# Substitutions in a minibinder against an ImmA/IrrE family metallo-endopeptidase

The starting design is a 67-residue minibinder that lays a β-strand against a largely helical site on its target, an ImmA/IrrE family metallo-endopeptidase from Kocuria rhizophila. All structures and binding effects here are computed, and none is measured.

Target: MHEPFDPWQWAADHGTPIRQARLEHARGYTDGHTIWLDDAHTAAEARCTLTHEIVHLCNGHRTHQPPKEEWRVRAATARLLIPDVTWIRDWPGTVWELADELDVTPEVIRDRVRVWERTRT

Starting binder: MSKIEKKVIKKVLEILKERYDKDMKLGDLKIEVERDEKEDDFYIAYVRDKNGNLIVILVDKEEVEEQ

In silico complex, binder last:
């Protein structure tokens, strides 16, 4: 699939409630039904965080997950948001320029690079 | 379709039945498995129903690979 994932549309389609509030120690979380997002964020941050919580929700996660599982969620998030690896392979500019172009955070770019590096032959 | 992809799809169908209590048939779903046999320790499965609704399932490689 070449089109980037749209987490706002996903939540609307699945009837998943999204709440925005001040979260002192997290960018977002889910209890397995509702997704909460910290209200101090850019649009790119919200998009990335929401996608991350959707992956948790799809996999039945209701609480914090151990680091190994968190990496799996981050890897899936990066693949969903950046499905076309040529953006990573062929980009001549900086990470923050690419993040702006793709409407993601630099963290997601770095995760996508890590995914690509692990799959290289 | 590879042997590993078939095993992952079988596991995904089991997960859908257990977690979502759905009595699903193979023909009712479109399941795409990320074809990265060099991934660390998991597969990513993209499961779409007839309406295009997507569920993203993470599958542990140890649950589907045999000695």
């Amino acid at each position: 699939m070449h089109e980037p994932f749209d987490p706002w549309q996903w939540a609307a389609d699945h009837g998943t409630p999204i709440r925005q509030a001040r979260l002192e120690h997290a960018r977002g979380y889910t209890d397995g039904h509702t997704i909460w997002l910290d209200d101090a964020h850019t649009a790119a941050e919200a998009r990335c965080t929401l996608t991350h919580e959707i992956v948790h929700l799809c996999n039945g996660h209701r609480t914090h997950q151990p680091p190994k599982e968190e990496w799996r969620v981050r890897a899936a998030t990066a693949r969903l948001l950046i499905p076309d690896v040529t953006w990573i392979r062929d980009w001549p500019g900086t990470v923050w320029e690419l993040a702006d172009e793709l409407d993601v955070t630099p963290e997601v770019i770095r995760d996508r690079v890590r995914v690509w590096e692990r799959t290289r032959t | 379709m590879s042997k590993i992809e078939k095993k992952v799809i079988k596991k995904v169908l089991e997960i859908l039945k257990e977690r979502y209590d759905k009595d699903m048939k193979l023909g009712d779903l479109k399941i795409e498995v990320e074809r990265d046999e060099k991934e660390d320790d998991f597969y990513i499965a993209y499961v779409r129903d007839k309406n295009g609704n997507l569920i993203v399932i993470l599958v542990d490689k140890e649950e589907v690979e045999e000695q």

The binder's third strand hydrogen-bonds through its backbone to target W10, H14 and N59, while its second strand rests on target R72, A76 and L80. The acidic loop preceding the second strand faces target K68, R72, R79 and R118, and the first helix reaches target C58 and N59.

Each step changes the parent, meaning the best design so far. Substitutions always refer to the binder.

## Step 1: Y20H

Where Y20H is made, the binder's predicted affinity climbs. Y20, in the first helix, hydrogen-bonds to the backbone of target C58. The smaller histidine makes no steady contact, and binder Y46 loses touch with target L80, so the contacts do not explain the gain. Y20H is carried forward.

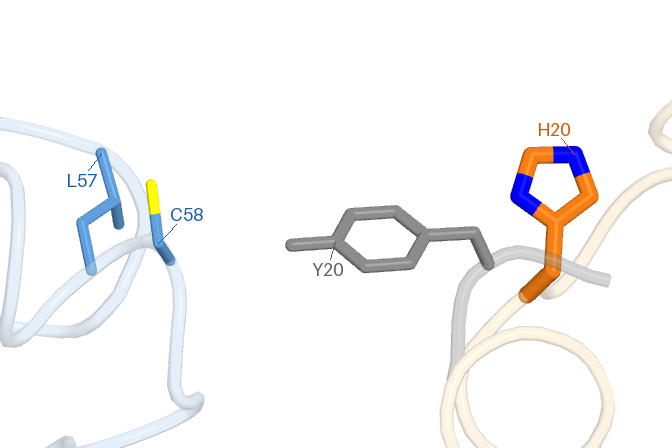
Y20H beside target L57 and C58, with the old side chain gray, the new one orange and target residues blue. Dashes in these pictures mark polar contacts in a single prediction; the text counts only contacts that most of the models share.

## Step 2: D40E

According to the prediction, the D40E variant binds better than the parent. Loop residue D40 lies against target R118 and forms a salt bridge with it. Glutamate keeps both interactions and adds a hydrogen bond to target W71, probably because its extra methylene extends the carboxylate's reach. D40E joins the parent.

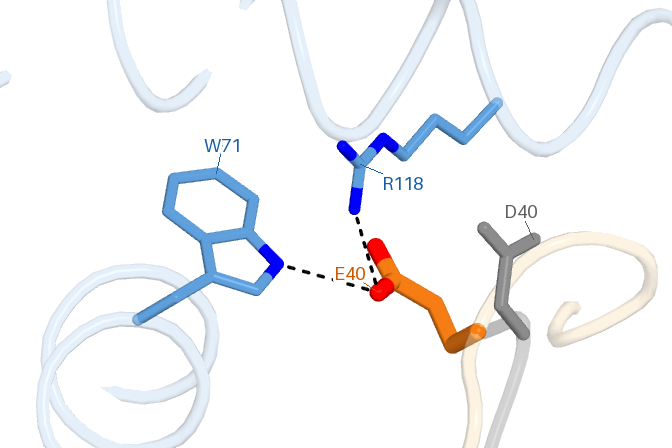
D40E with target W71 and R118.

## Step 3: E40K

Adding E40K is expected to make binding much weaker. Lysine loses the glutamate's interactions with target W71 and R118 and finds no steady partner. Neighboring binder E39 picks up a salt bridge to R118, but that apparently cannot offset a positive charge placed near the arginine. E40 stays.

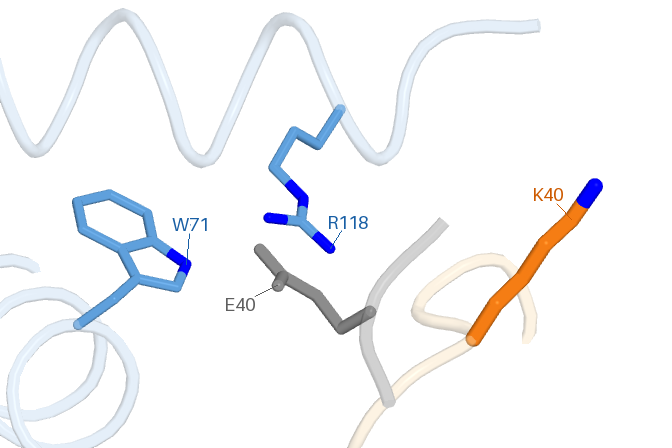
E40K with target W71 and R118.

## Step 4: E34D+D36E+I55Y

With E34D+D36E+I55Y, predicted affinity drops sharply. In the loop, D34 keeps the salt bridge to target R79 but loses E34's packing, while position 36 moves from target T119 to R79. On the third strand, tyrosine trades isoleucine's contact with target C58 for H14. This step alone cannot assign blame, and the set is discarded.

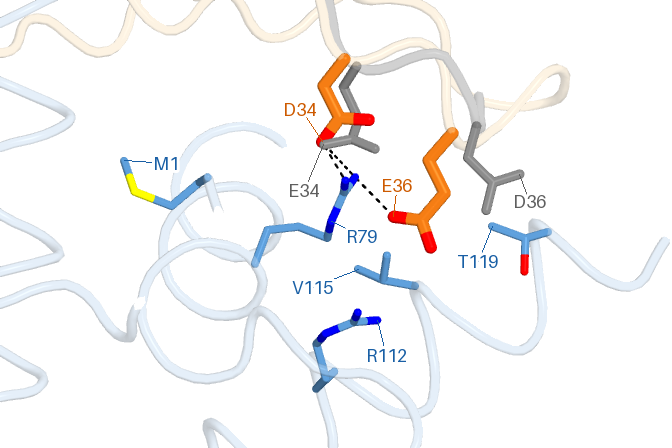
E34D and D36E with target M1, R79, R112, V115 and T119.

## Step 5: D36E

The D36E variant is predicted to bind about as well as the parent. D36 rests against target T119, whereas the longer glutamate has no steady partner, suggesting that this contact contributes little. The parent is unchanged.

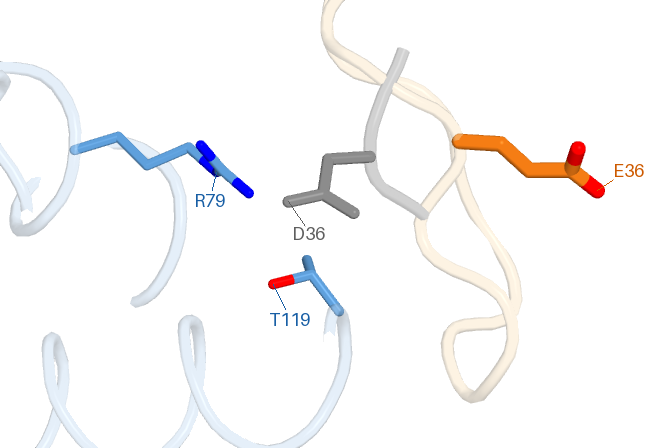
D36E with target R79 and T119.

## Step 6: E34D+D36E+N53K

Adding E34D+D36E+N53K should leave modelled binding about the same. D34 again bridges to target R79, and E36 now pairs with target R79 and R112. On the third strand, N53 only grazes target D13 and H14, while lysine hydrogen-bonds to the D13 backbone and leans on H14. The new polar contacts bring no net benefit, and nothing is kept. Since the loop changes are tolerated here, suspicion for step 4 falls on I55Y.

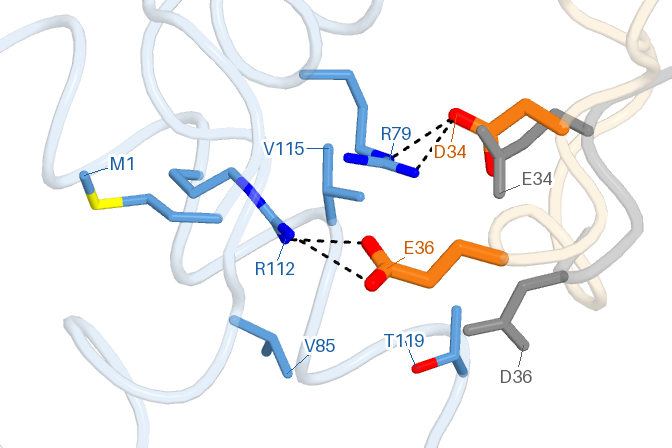
E34D and D36E with target M1, R79, V85, R112, V115 and T119.

## Step 7: L54A

Where L54A is made, predicted affinity falls steeply. L54, on the third strand, sits against target F5 and hydrogen-bonds through its backbone to target W10. The variant cannot be placed reliably on the target. Alanine retains the same backbone groups, so the likely loss is the hydrophobic bulk that seats the strand. L54 stays.

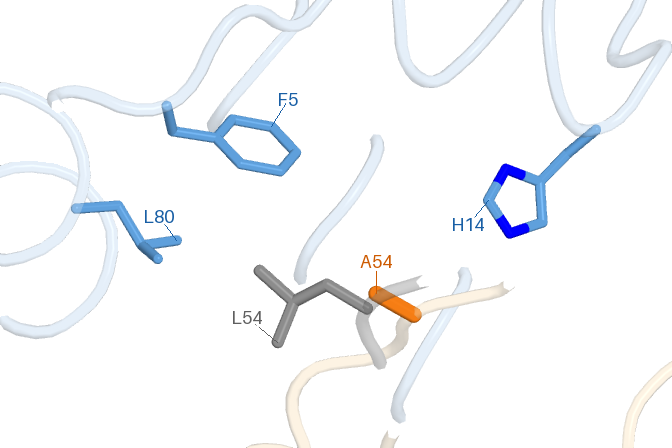
L54A with target F5, H14 and L80.

## Step 8: D36N+K38E+D60H

According to the prediction, D36N+K38E+D60H binds much as the parent does. In the loop, N36 only brushes target T119, where D36 rested, and E38 settles on target T121, which K38 skimmed. On the third strand, H60 replaces a salt bridge to target R72 with packing there and hydrogen bonds to target E69 and R72. Binder D41 loses its bridge to target K68. Gains and losses may cancel, and the set is not adopted.

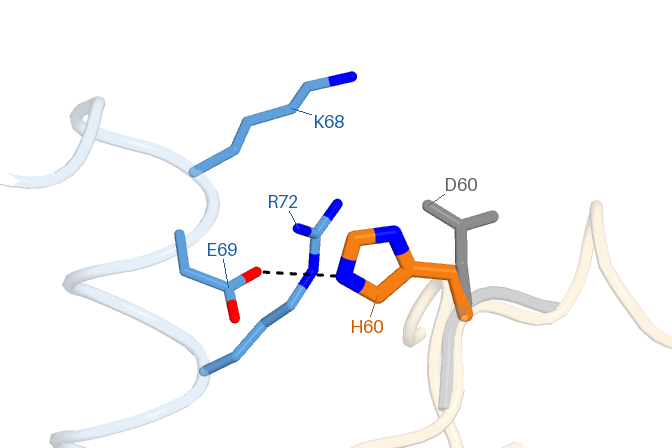
D60H with target K68, E69 and R72.

## Step 9: D36E+I44L+Y46W

Adding D36E+I44L+Y46W should greatly weaken predicted binding. In the parent's second strand, I44 touches target A76, and Y46 touches target M1 and L80. The variant has no dependable binding geometry. Because D36E alone is neutral, the altered branching at 44 or the larger ring at 46 probably disturbs the fit. None is kept.

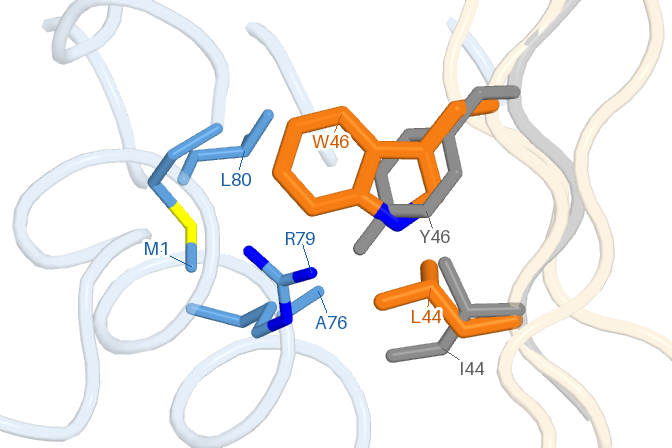
I44L and Y46W with target M1, A76, R79 and L80.

## Step 10: I55Y

With I55Y alone, computed affinity drops sharply. As in step 4, tyrosine leaves isoleucine's place against target C58 for H14, and binder H20 takes over from binder R19 in hydrogen-bonding to the C58 backbone. A compact, β-branched side chain seems to suit this strand position better than a large ring. I55Y could account for the loss in step 4, and I55 stays.

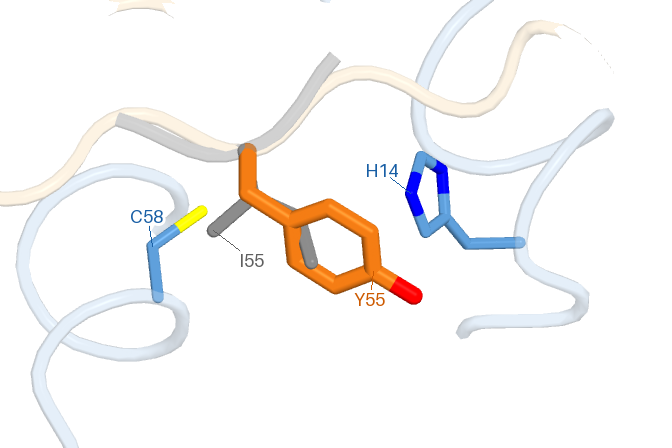
I55Y with target H14 and C58.

## Step 11: F42Y+V56L+L58D

The F42Y+V56L+L58D variant is predicted to bind far worse than the parent. Second-strand F42 normally lies on target R72. On the third strand, V56 contacts target L80, L58 contacts target N59, R72 and V73, and both make backbone hydrogen bonds to N59. No convincing bound arrangement emerges for the variant. Burying a charge at 58 is a plausible cause, but is not tested alone. The set is dropped.

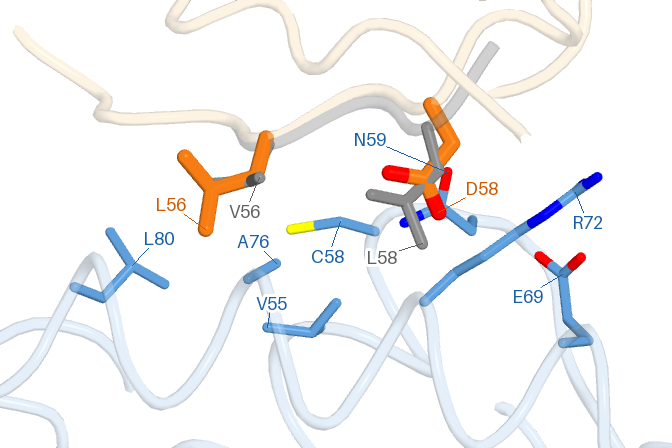
V56L and L58D, laid onto the parent's pose, with target V55, C58, N59, E69, R72, A76 and L80.

## Step 12: E39S

Adding E39S is expected to make binding weaker. Loop residue E39 lies against target R118. Serine keeps that contact and adds a hydrogen bond to the R118 backbone, so the contacts offer no clear reason for the decline. E39 stays.

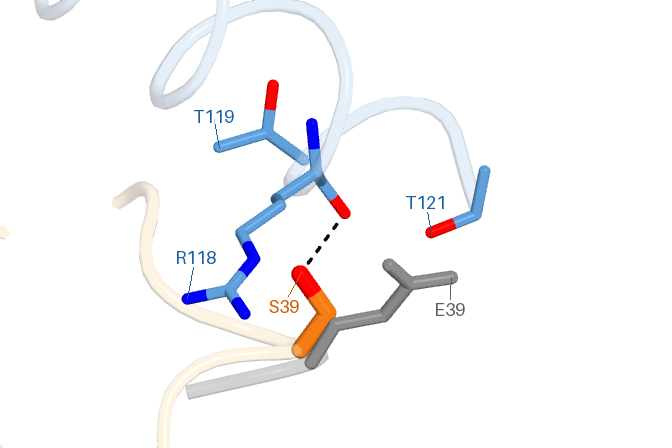
E39S with target R118, T119 and T121.

## Step 13: D41S

Where D41S is made, predicted affinity falls a long way. Loop residue D41 forms salt bridges with target K68 and R72. Serine manages only a hydrogen bond to R72, and binder E40 loses its bond to target W71. A neutral hydroxyl appears to be a poor replacement for a carboxylate between these basic residues. D41 stays.

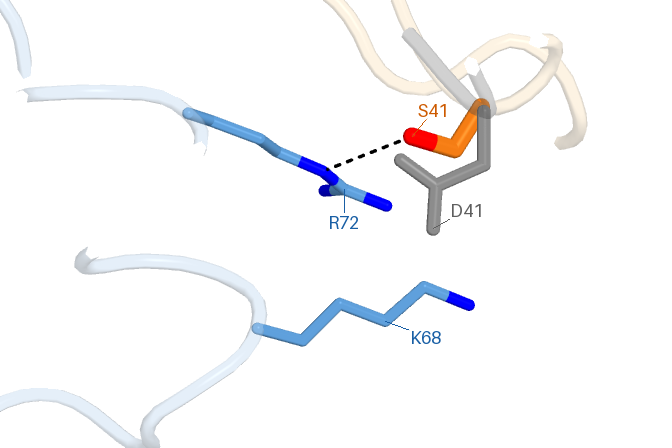
D41S with target K68 and R72.

## Step 14: F42A

According to the prediction, F42A binds far worse than the parent. The phenyl ring covers target R72, and with alanine the binder finds no well-defined position. Aromatic faces pair well with arginine, and a methyl group probably leaves too little surface to hold it. F42 stays.

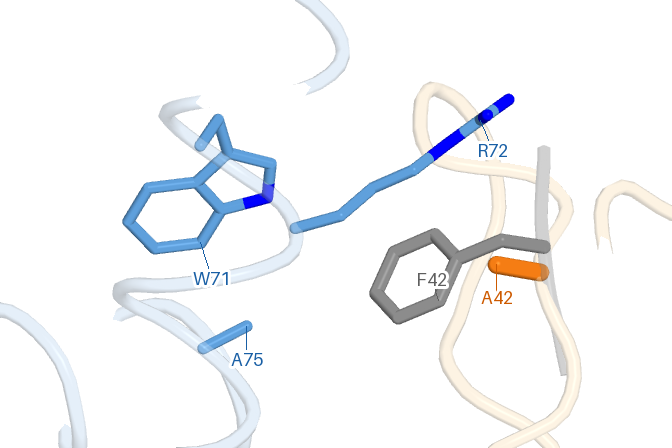
F42A with target W71, R72 and A75.

## Step 15: R19L+D36E+E37F

Adding R19L+D36E+E37F should make modelled binding tighter. In the first helix, L19 gives up arginine's hydrogen bond to the target C58 backbone and nestles against target N59 and G60, while binder H20 bonds to C58 instead. In the loop, E36 leaves target T119 for salt bridges with R79 and R112. E37 has no steady partner, but phenylalanine reaches target A75, R79 and V115.

Covering that largely nonpolar patch is an attractive explanation, particularly as D36E alone is neutral, but neither E37F nor R19L is tested separately. All three enter the parent.

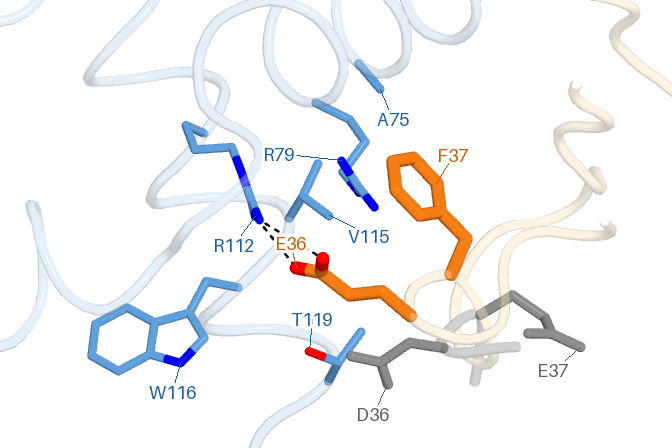
D36E and E37F with target A75, R79, R112, V115, W116 and T119.

## Step 16: E39G

With E39G, predicted affinity is essentially preserved. Glycine loses the glutamate's packing and backbone hydrogen bond with target R118, while binder E40 gains packing against target W71. Although the parent has changed since step 12, this suggests that lost charge alone does not explain the serine result. E39 is retained.

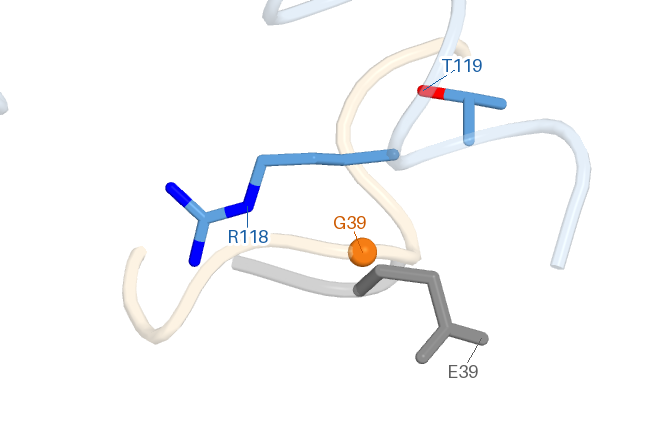
E39G with target R118 and T119.

## Step 17: F42L

The F42L variant is predicted to bind worse than the parent. Leucine still touches target R72, but binder D41 loses its salt bridge to that arginine. The penalty is smaller than alanine's on the earlier parent, suggesting that bulk does part of the job and a flat ring does it better. F42 stays.

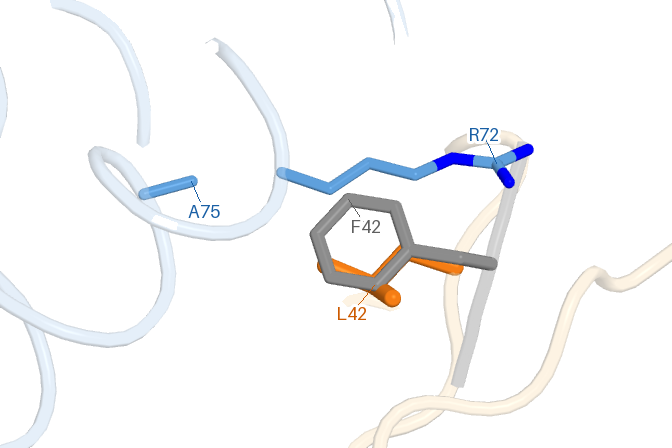
F42L with target R72 and A75.

## The best design

The best design comes from step 15 and carries R19L+Y20H+D36E+E37F+D40E. It is predicted to bind far better than the starting design, with a confidently modelled interface.

Final binder: MSKIEKKVIKKVLEILKELHDKDMKLGDLKIEVEREFKEEDFYIAYVRDKNGNLIVILVDKEEVEEQ

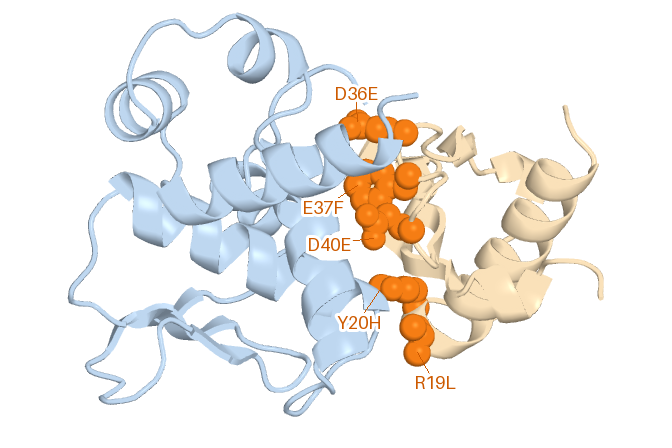
The final complex, with the target pale blue, the binder pale orange and side chains that differ from the start as orange spheres.

## What this target wants from a binder

The predictions favor a strand held by backbone hydrogen bonds and well-fitted hydrophobic side chains, with leucine at binder position 54 against target F5 and isoleucine at 55 against target C58. Binder I44, Y46, V56 and L58 look worth preserving, though they are changed only in combinations.

They also favor acids facing the target's basic residues, with glutamate at 40 for W71 and R118 and aspartate at 41 for K68 and R72. Phenylalanine at 42 is the preferred cover for target R72. Histidine beats tyrosine at 20 for unclear reasons, and L19, E36 and F37 are supported as a group. Position 36 tolerates several polar side chains, and 39 accepts glycine but fares worse with serine.

The predictions argue against a positive charge at 40, removing the acid at 41, shrinking 42 or 54, and placing a large ring at 55.